# A nanobody against a putative Leptonema lipoprotein

An arginine stood out at this mostly helical site on a putative lipoprotein from Leptonema, offering a positive charge beside a largely nonpolar surface. The binder was a 124-residue nanobody. All structures and binding outcomes described here were computed, and none came from an assay.

Target sequence: MARILVLAILTLLFTACHDPVEQKCLKICDKVVQCAASDQGAELQTRVRISCMDGCTIHQADILECYNENMECETLGKCMFNAIMSQY

Starting nanobody: QVQLVESGGGLVQAGGSLKVSCAASGRIFILHAMAWFRQAPGKEREFVSGITVSGSTKYADSVKGRFTISRDNTKNTVSLQMDSLKPEDTAVYYCAAEFSFTVDLDFELPAAYWGQGTQVTVSS

Structure prediction before any mutation:
């Protein structure tokens, strides 16, 4: 009984501590892979996704100001470029 | 997908200048780091110059101070201005692209996209 409750509490705490920035970036970067590498093999798609995730977690607040899940690829590229350039 | 087409190669005398250009087509070019590589006959392809998404540049030691890379995101082009050319600069020059959403640039691995190349010949 106590061990089951402890495992359930740890599972809930782990789920509640899940990084919502990572979840949003996963969705954004799935779309980036579709825009930039949909015609490419898994190796290139993985490289694009990794690079996207690294940048998205740094710049997510600025990306989210312009991001819309229905954006066309060129608009998404402009949105993410402006997020990079906001630090300069 | 990204397609890359080089132009501007040709024959030039030593000490002369030449500009090669790379026209890119495809989605979200603005989020790609761009680079120039070259390959002389009987030699391995070598890095010449690169430019990041943010505009930071890198040059091989053999071309520093003589070559200048630039990009124009409104025209989707990257250019390499080559001054004080030497016979050892004779090569096929390749444009390359890699998606990069970070500030750091790493040209050690093959880029995702390559052009067909443009010949630059520097006579003595």
């Amino acid at each position: 009984m106590a061990r089951i409750l402890v495992l359930a509490i740890l599972t809930l705490l782990f789920t509640a501590c899940h990084d919502p920035v990572e979840q949003k970036c996963l969705k954004i970067c799935d779309k980036v892979v579709q825009c930039a590498a949909s015609d490419q093999g898994a190796e290139l798609q993985t490289r694009v996704r990794i690079s996207c995730m690294d940048g998205c977690t740094i710049h997510q607040a600025d990306i989210l100001e312009c991001y819309n899940e229905n954006m066309e690829c060129e608009t998404l590229g402009k949105c993410m470029f402006n997020a990079i350039m906001s630090q300069y | 997908q990204v397609q890359l087409v080089e132009s501007g190669g040709g024959l030039v005398q030593a000490g002369g200048s030449l500009k090669v250009s790379c026209a890119a087509s495809g989605r979200i070019f603005i989020l790609h780091a761009m680079a120039w590589f070259r390959q002389a006959p009987g030699k391995e392809r070598e890095f010449v110059s690169g430019i990041t998404v943010s505009g930071s540049t890198k040059y091989a030691d053999s071309v520093k101070g003589r070559f200048t890379i630039s990009r124009d995101n409104t025209k989707n082009t990257v250019s390499l201005q080559m001054d004080s050319l030497k016979p050892e600069d004779t090569a096929v020059y390749y444009c390359a692209a890699e998606f990069s959403f970070t500030v750091d640039l790493d040209f050690e691995l093959p880029a995702a996209y390559w052009g067909q190349g443009t010949q630059v010949t520097v006579s003595s």

Residues were numbered sequentially along each chain, not by an antibody scheme. At the start, the binder's CDR3 met that arginine, R47, and the surface around target S51, while CDR1 lay near target C73 and G77 and CDR2 touched target F81. Each round modified the running best and was compared with it.

## Round 1: E98G

E98G in CDR3 was expected to weaken binding greatly. The binder's glutamate had formed a salt bridge with target R47, and with glycine the nanobody could not be placed reliably. Losing the charge pair probably hurt, though a more flexible backbone may also have contributed. E98 stayed.

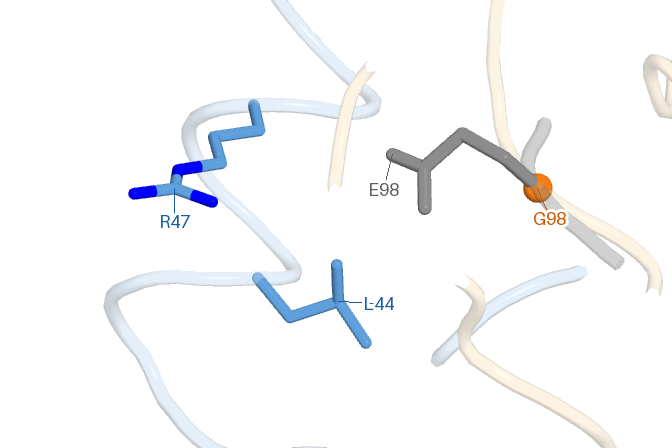
E98G beside target L44 and R47, with the old side chain in gray, the new residue in orange and target residues in blue. These views use one predicted model apiece and draw its polar contacts as dashes; the discussion ignores those that don't recur across predictions.

## Round 2: L31Y and V53A

Once L31Y in CDR1 and V53A in CDR2 were introduced, the nanobody became a much weaker binder in the prediction. L31 had rested against target G77, M80 and F81, and V53 against F81. The variant had no trustworthy binding geometry and was dropped. Crowding by tyrosine and lost packing with alanine were both plausible causes.

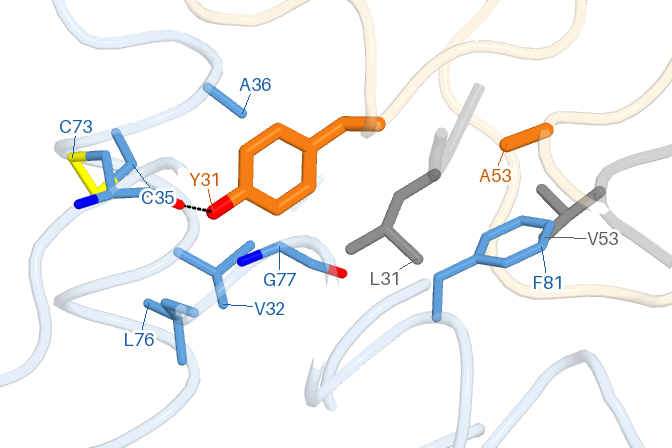
L31Y and V53A near target C73, L76, G77 and F81.

## Round 3: F101M

For F101M in CDR3, the model expected binding to rise. Methionine preserved the backbone hydrogen bond to target S51 and the packing against C52, G55, M80 and I84, giving up the contact with I63. A flexible chain may have fitted this nonpolar patch more comfortably than a rigid ring. The variant became the running best.

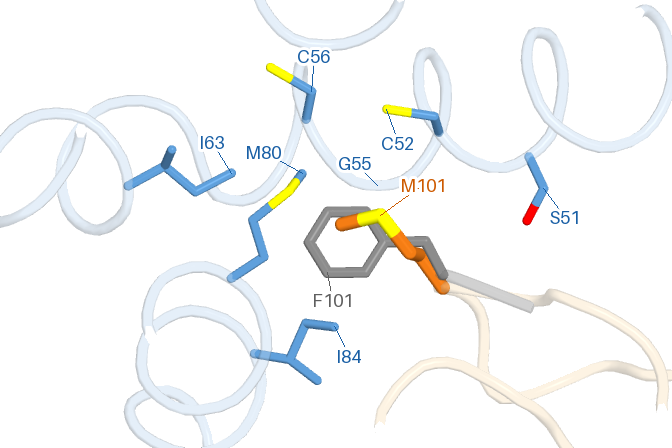
F101M among target S51, C52, G55, I63, M80 and I84.

## Round 4: I30F

I30F was tried in CDR1, and predicted binding dropped. Phenylalanine touched target G77 and F81, as isoleucine had, and also reached K78. The added contact did not explain the decline, although the ring may have been awkward to accommodate. I30 was retained.

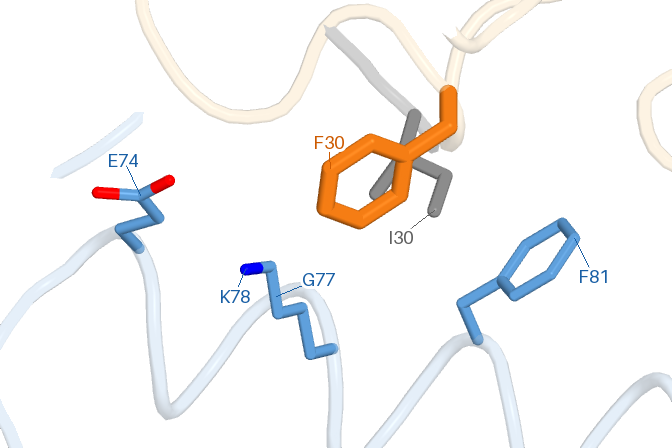
I30F beside target E74, G77, K78 and F81.

## Round 5: L31V

L31V amounted to a large downgrade in predicted binding. The shorter CDR1 side chain still met target M80 and F81 but no longer reached G77, while elsewhere binder Y113 gained contact with target Q40. Leucine's length and shape seemed to matter beyond its being nonpolar, and it was kept.

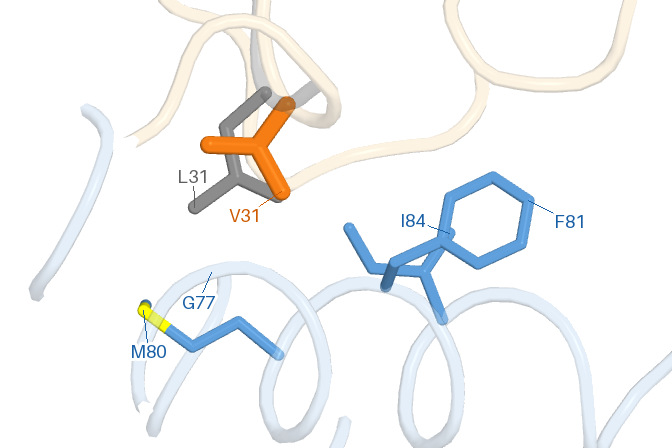
L31V against target G77, M80, F81 and I84.

## Round 6: F99Y and Y113N

With F99Y and Y113N in CDR3, the complex was predicted to be far less stable. Y99 kept phenylalanine's contacts with target V32, V48, S51 and C52. Y113 had grazed target A36, Q40 and L44, whereas asparagine grazed only Q40. A hydroxyl in nonpolar surroundings at 99 could have been costly, as could losing the ring at 113. Neither replacement was kept.

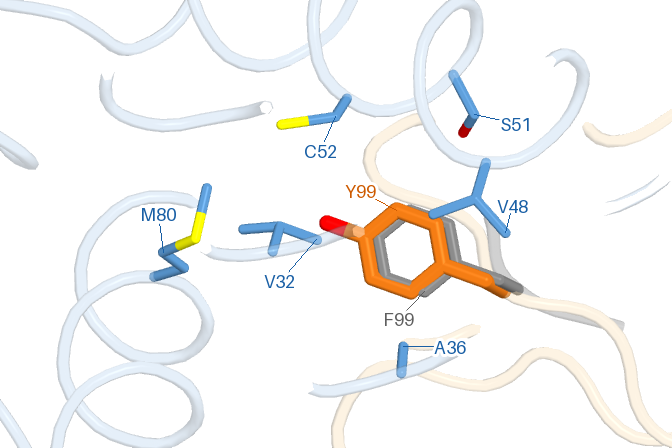
F99Y among target V32, V48, S51 and C52.

## Round 7: V53D and S54L

V53D and S54L in CDR2 were expected to weaken binding sharply. S54 had touched target Y88, and leucine added F81, I84 and M85. Aspartate, however, put a charge against target F81 where valine had been, perhaps outweighing that packing. Binder Y113 also gained a hydrogen bond to target D39, and binder A112 lost target L44. The pair was discarded.

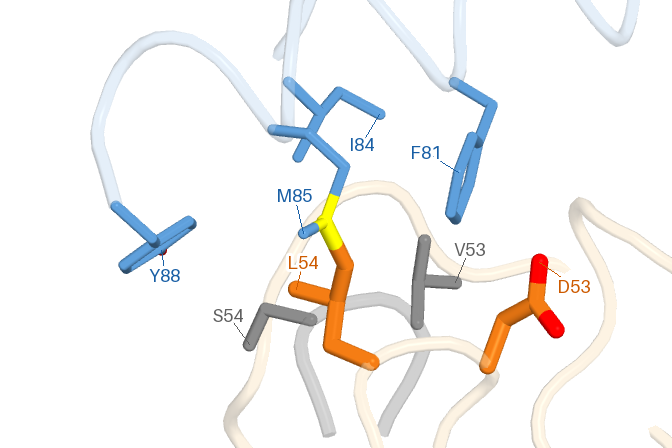
V53D and S54L beside target F81, I84, M85 and Y88.

## Round 8: S54T and A111L

Once S54T in CDR2 and A111L in CDR3 were introduced, the nanobody became a tighter binder, as modelled. Threonine held the contact with target Y88 and added M85, plausibly through its extra methyl group. Binder position 111 only brushed target R47 before and after. Both replacements entered the running best, their separate contributions unknown.

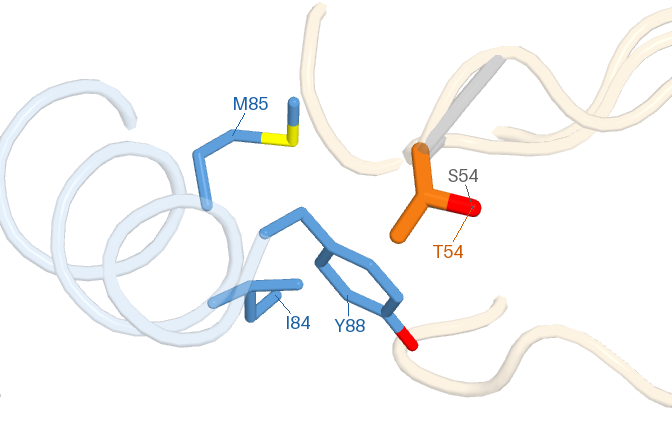
S54T beside target I84, M85 and Y88.

## Round 9: I30K and A112Q

For I30K in CDR1 with A112Q in CDR3, the model expected binding to fall steeply. Lysine kept target G77 and F81 but also met K78, where like charges may have repelled. Glutamine lay against target L44 as alanine had. Binder R27 gained a hydrogen bond to the target's Q34 backbone, and binder I28 gained contact with target C73, but the running best stood.

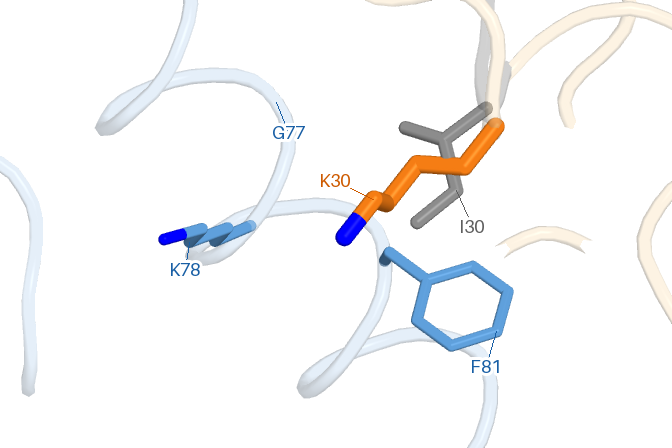
I30K near target G77, K78 and F81.

## Round 10: M101Y and Y113L

M101Y and Y113L were tried in CDR3, and computed binding dropped. Tyrosine kept the backbone bond to target S51, exchanged C52 for C56 and I63, and hydrogen-bonded to the M80 backbone. Meanwhile, target L44 lost contact with binder A112 and was only skimmed by L113. Either a ring at 101 or the thinner cover over L44 could have been responsible. Both replacements were set aside.

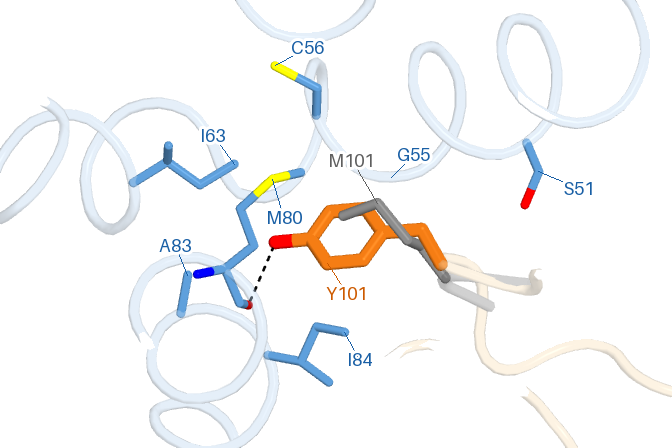
M101Y among target S51, G55, C56, I63, M80 and I84.

## Round 11: R27W and V53Y

R27W in CDR1 with V53Y in CDR2 was a severe downgrade to predicted binding. R27 had lain against target C35 and C73, and V53 against target F81. One or both of the bulky rings may have failed to fit, but no dependable arrangement emerged to show which. The running best was unchanged.

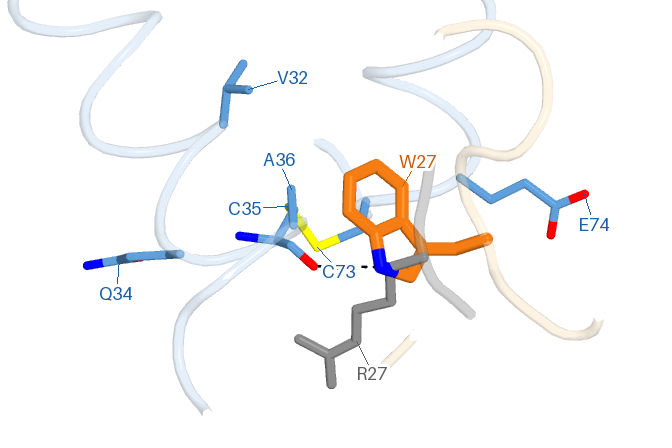
R27W near target Q34, C35, C73 and E74.

## Round 12: I28Y and L105F

With I28Y in CDR1 and L105F in CDR3, the complex was predicted to be more stable. In the running best, I28 had touched target V32, C35 and A36. Tyrosine left V32, reached C73 and G77, and hydrogen-bonded to the C73 backbone, while binder I30 lost target G77. Position 105 made no lasting target contact in either form, so Y28 was the likelier cause, though it was not tested alone. Both were carried forward.

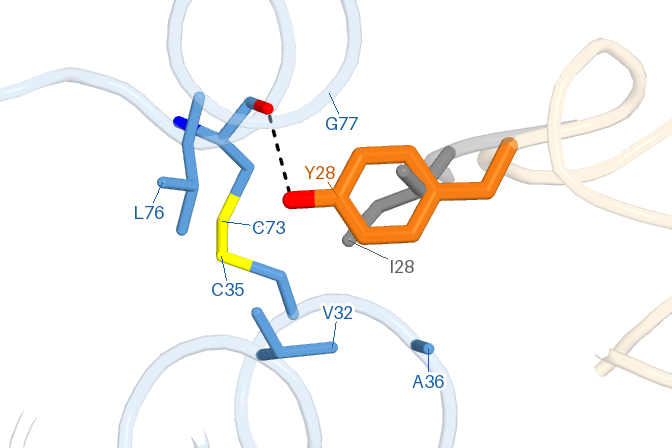
I28Y among target V32, C35, A36, C73 and G77.

## Round 13: F99V and V103M

F99V and V103M in CDR3 were expected to weaken binding greatly. V99 kept target V48 but lost V32, S51 and C52, and M103 did not hold valine's contact with target Y88. Binder M101 also came away from target G55 and M80, suggesting that the disturbance spread along the loop. The pair was dropped.

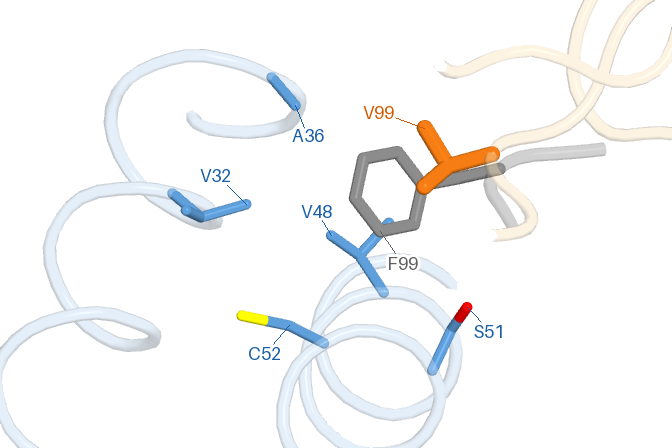
F99V among target V32, A36, V48, S51 and C52.

## Round 14: Y28G and I30V

Once Y28G and I30V were introduced in CDR1, the nanobody became a weaker binder in the prediction. Glycine gave up the tyrosine's packing and its hydrogen bond to target C73, whereas V30 still met target F81. The missing ring seemed the more probable cause, and neither replacement was adopted.

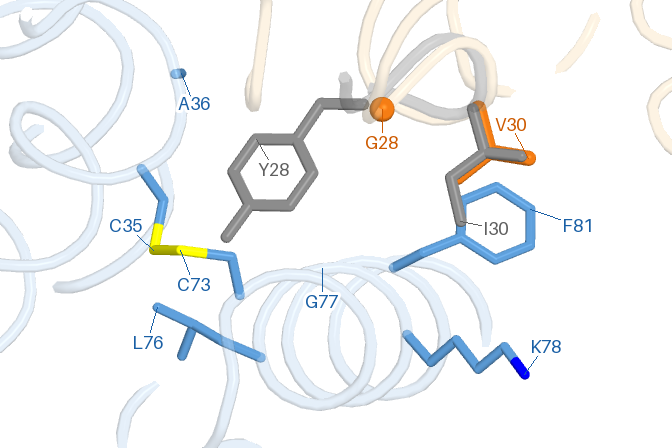
Y28G and I30V near target C35, A36, C73, G77 and F81.

## Round 15: T54V and Y113F

For T54V in CDR2 and Y113F in CDR3, the model expected binding to hold about level. V54 still met target M85 and Y88, and F113 still met target L44. Binder S56 gained a hydrogen bond to target Y88, while binder A112 lost L44. Neither of the removed hydroxyls appeared essential, but without a clear gain the running best stayed.

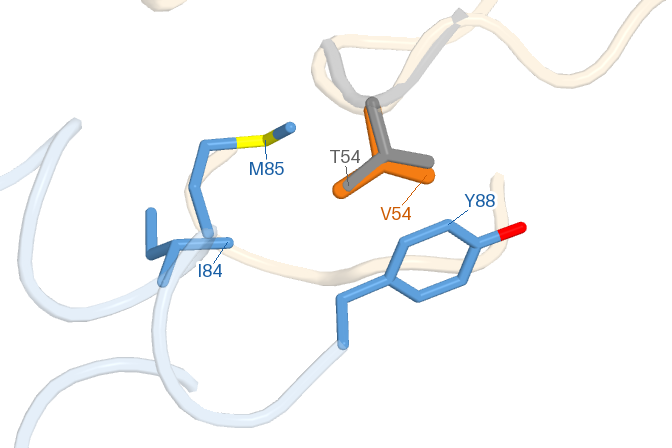
T54V beside target I84, M85 and Y88.

## Round 16: Y28V and S100T

Y28V in CDR1 and S100T in CDR3 were tried, and modelled binding dropped. Valine retained target C35 and A36 but lost C73, G77 and the hydrogen bond, although binder I30 regained G77. Position 100 only grazed target S51 either way, which pointed to the shorter reach at 28 as the likely cost. Neither was kept.

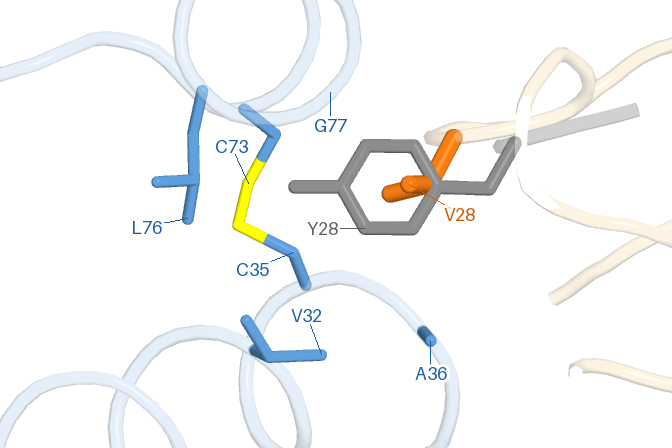
Y28V among target C35, A36, C73 and G77.

## Round 17: R27Y

R27Y in CDR1 was a downgrade to predicted binding. Arginine had rested on target C35 and C73 and hydrogen-bonded to the C35 backbone. Tyrosine touched C73 and E74 instead, and binder I30 picked up target K78. Losing the hold on C35 probably accounted for the decline, and R27 remained.

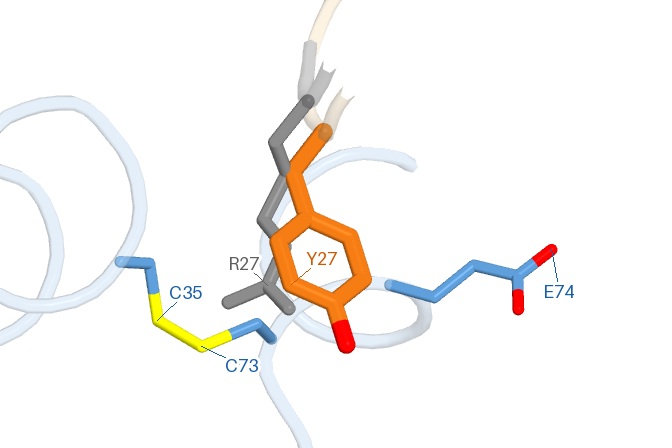
R27Y beside target C35, C73 and E74.

## Round 18: Y28I and F99L

With Y28I in CDR1 and F99L in CDR3, the complex was predicted to be far less stable. Isoleucine covered tyrosine's packing partners plus target V32, but lacked the hydrogen bond to C73. L99 packed only against target V48 and made a backbone hydrogen bond to S51, while binder M101 lost its own.

Elsewhere, binder Q1 and Y113 gained hydrogen bonds to target D39 and A36 respectively, and binder I30 regained target G77. These gains apparently could not offset the losses around 28 and 99, and the pair was rejected.

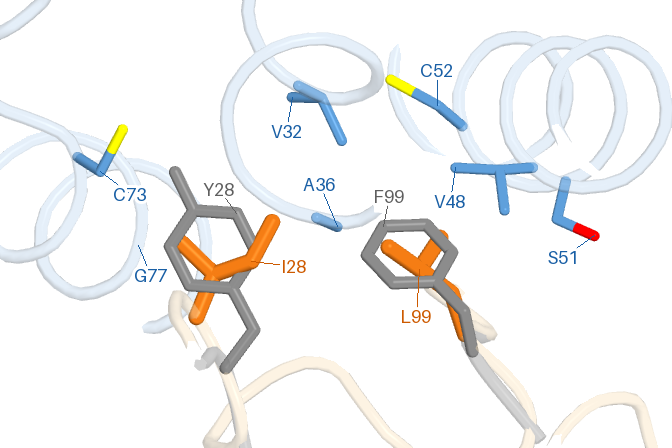
Y28I and F99L near target V32, A36, V48, S51, C52 and C73.

## The final design: I28Y, S54T, F101M, L105F and A111L

The overall best came from round 12 and was predicted to bind far better than the starting nanobody, with a confidently modelled interface.

Final sequence: QVQLVESGGGLVQAGGSLKVSCAASGRYFILHAMAWFRQAPGKEREFVSGITVTGSTKYADSVKGRFTISRDNTKNTVSLQMDSLKPEDTAVYYCAAEFSMTVDFDFELPLAYWGQGTQVTVSS

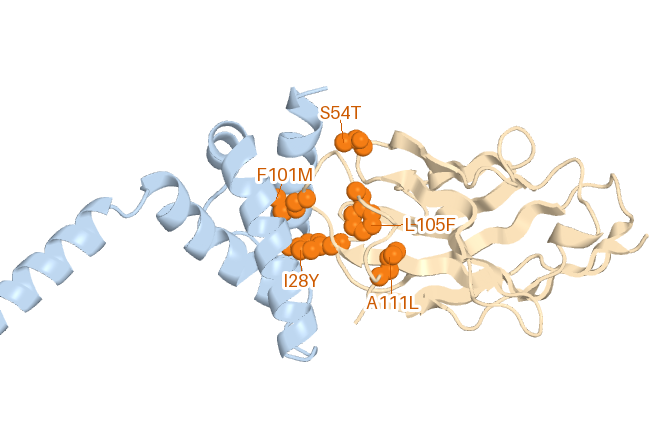
The whole final complex, with the target in pale blue, the binder in pale orange and side chains that differ from the start as orange spheres.

## What this target wanted from a binder

In the binder's CDR3, the predictions favored glutamate at 98 opposite target R47, phenylalanine at 99 against target V32, V48, S51 and C52, and flexible methionine at 101 against target G55, M80 and I84. Every variant that replaced F99 fared far worse, although each carried a second replacement.

In CDR1, they favored arginine at 27 and tyrosine at 28, each combining packing with a hydrogen bond to the target backbone, though the evidence for tyrosine came from paired replacements. Around target F81, the preferred binder side chains were aliphatic: I30, L31 and the V53 of CDR2. Small branched residues at 54 appeared to suit target M85 and Y88, and either tyrosine or phenylalanine at 113 covered target L44. Binder F105 and L111 had no demonstrated role of their own.

The predictions argued against glycine at 98, a shorter side chain at 31, and aromatic rings at 27 or 30. Less directly, they disfavored small residues at 28 and charges at 30 or 53. Extra contacts alone were a poor guide, since several variants reached new target residues and were still predicted to bind more weakly.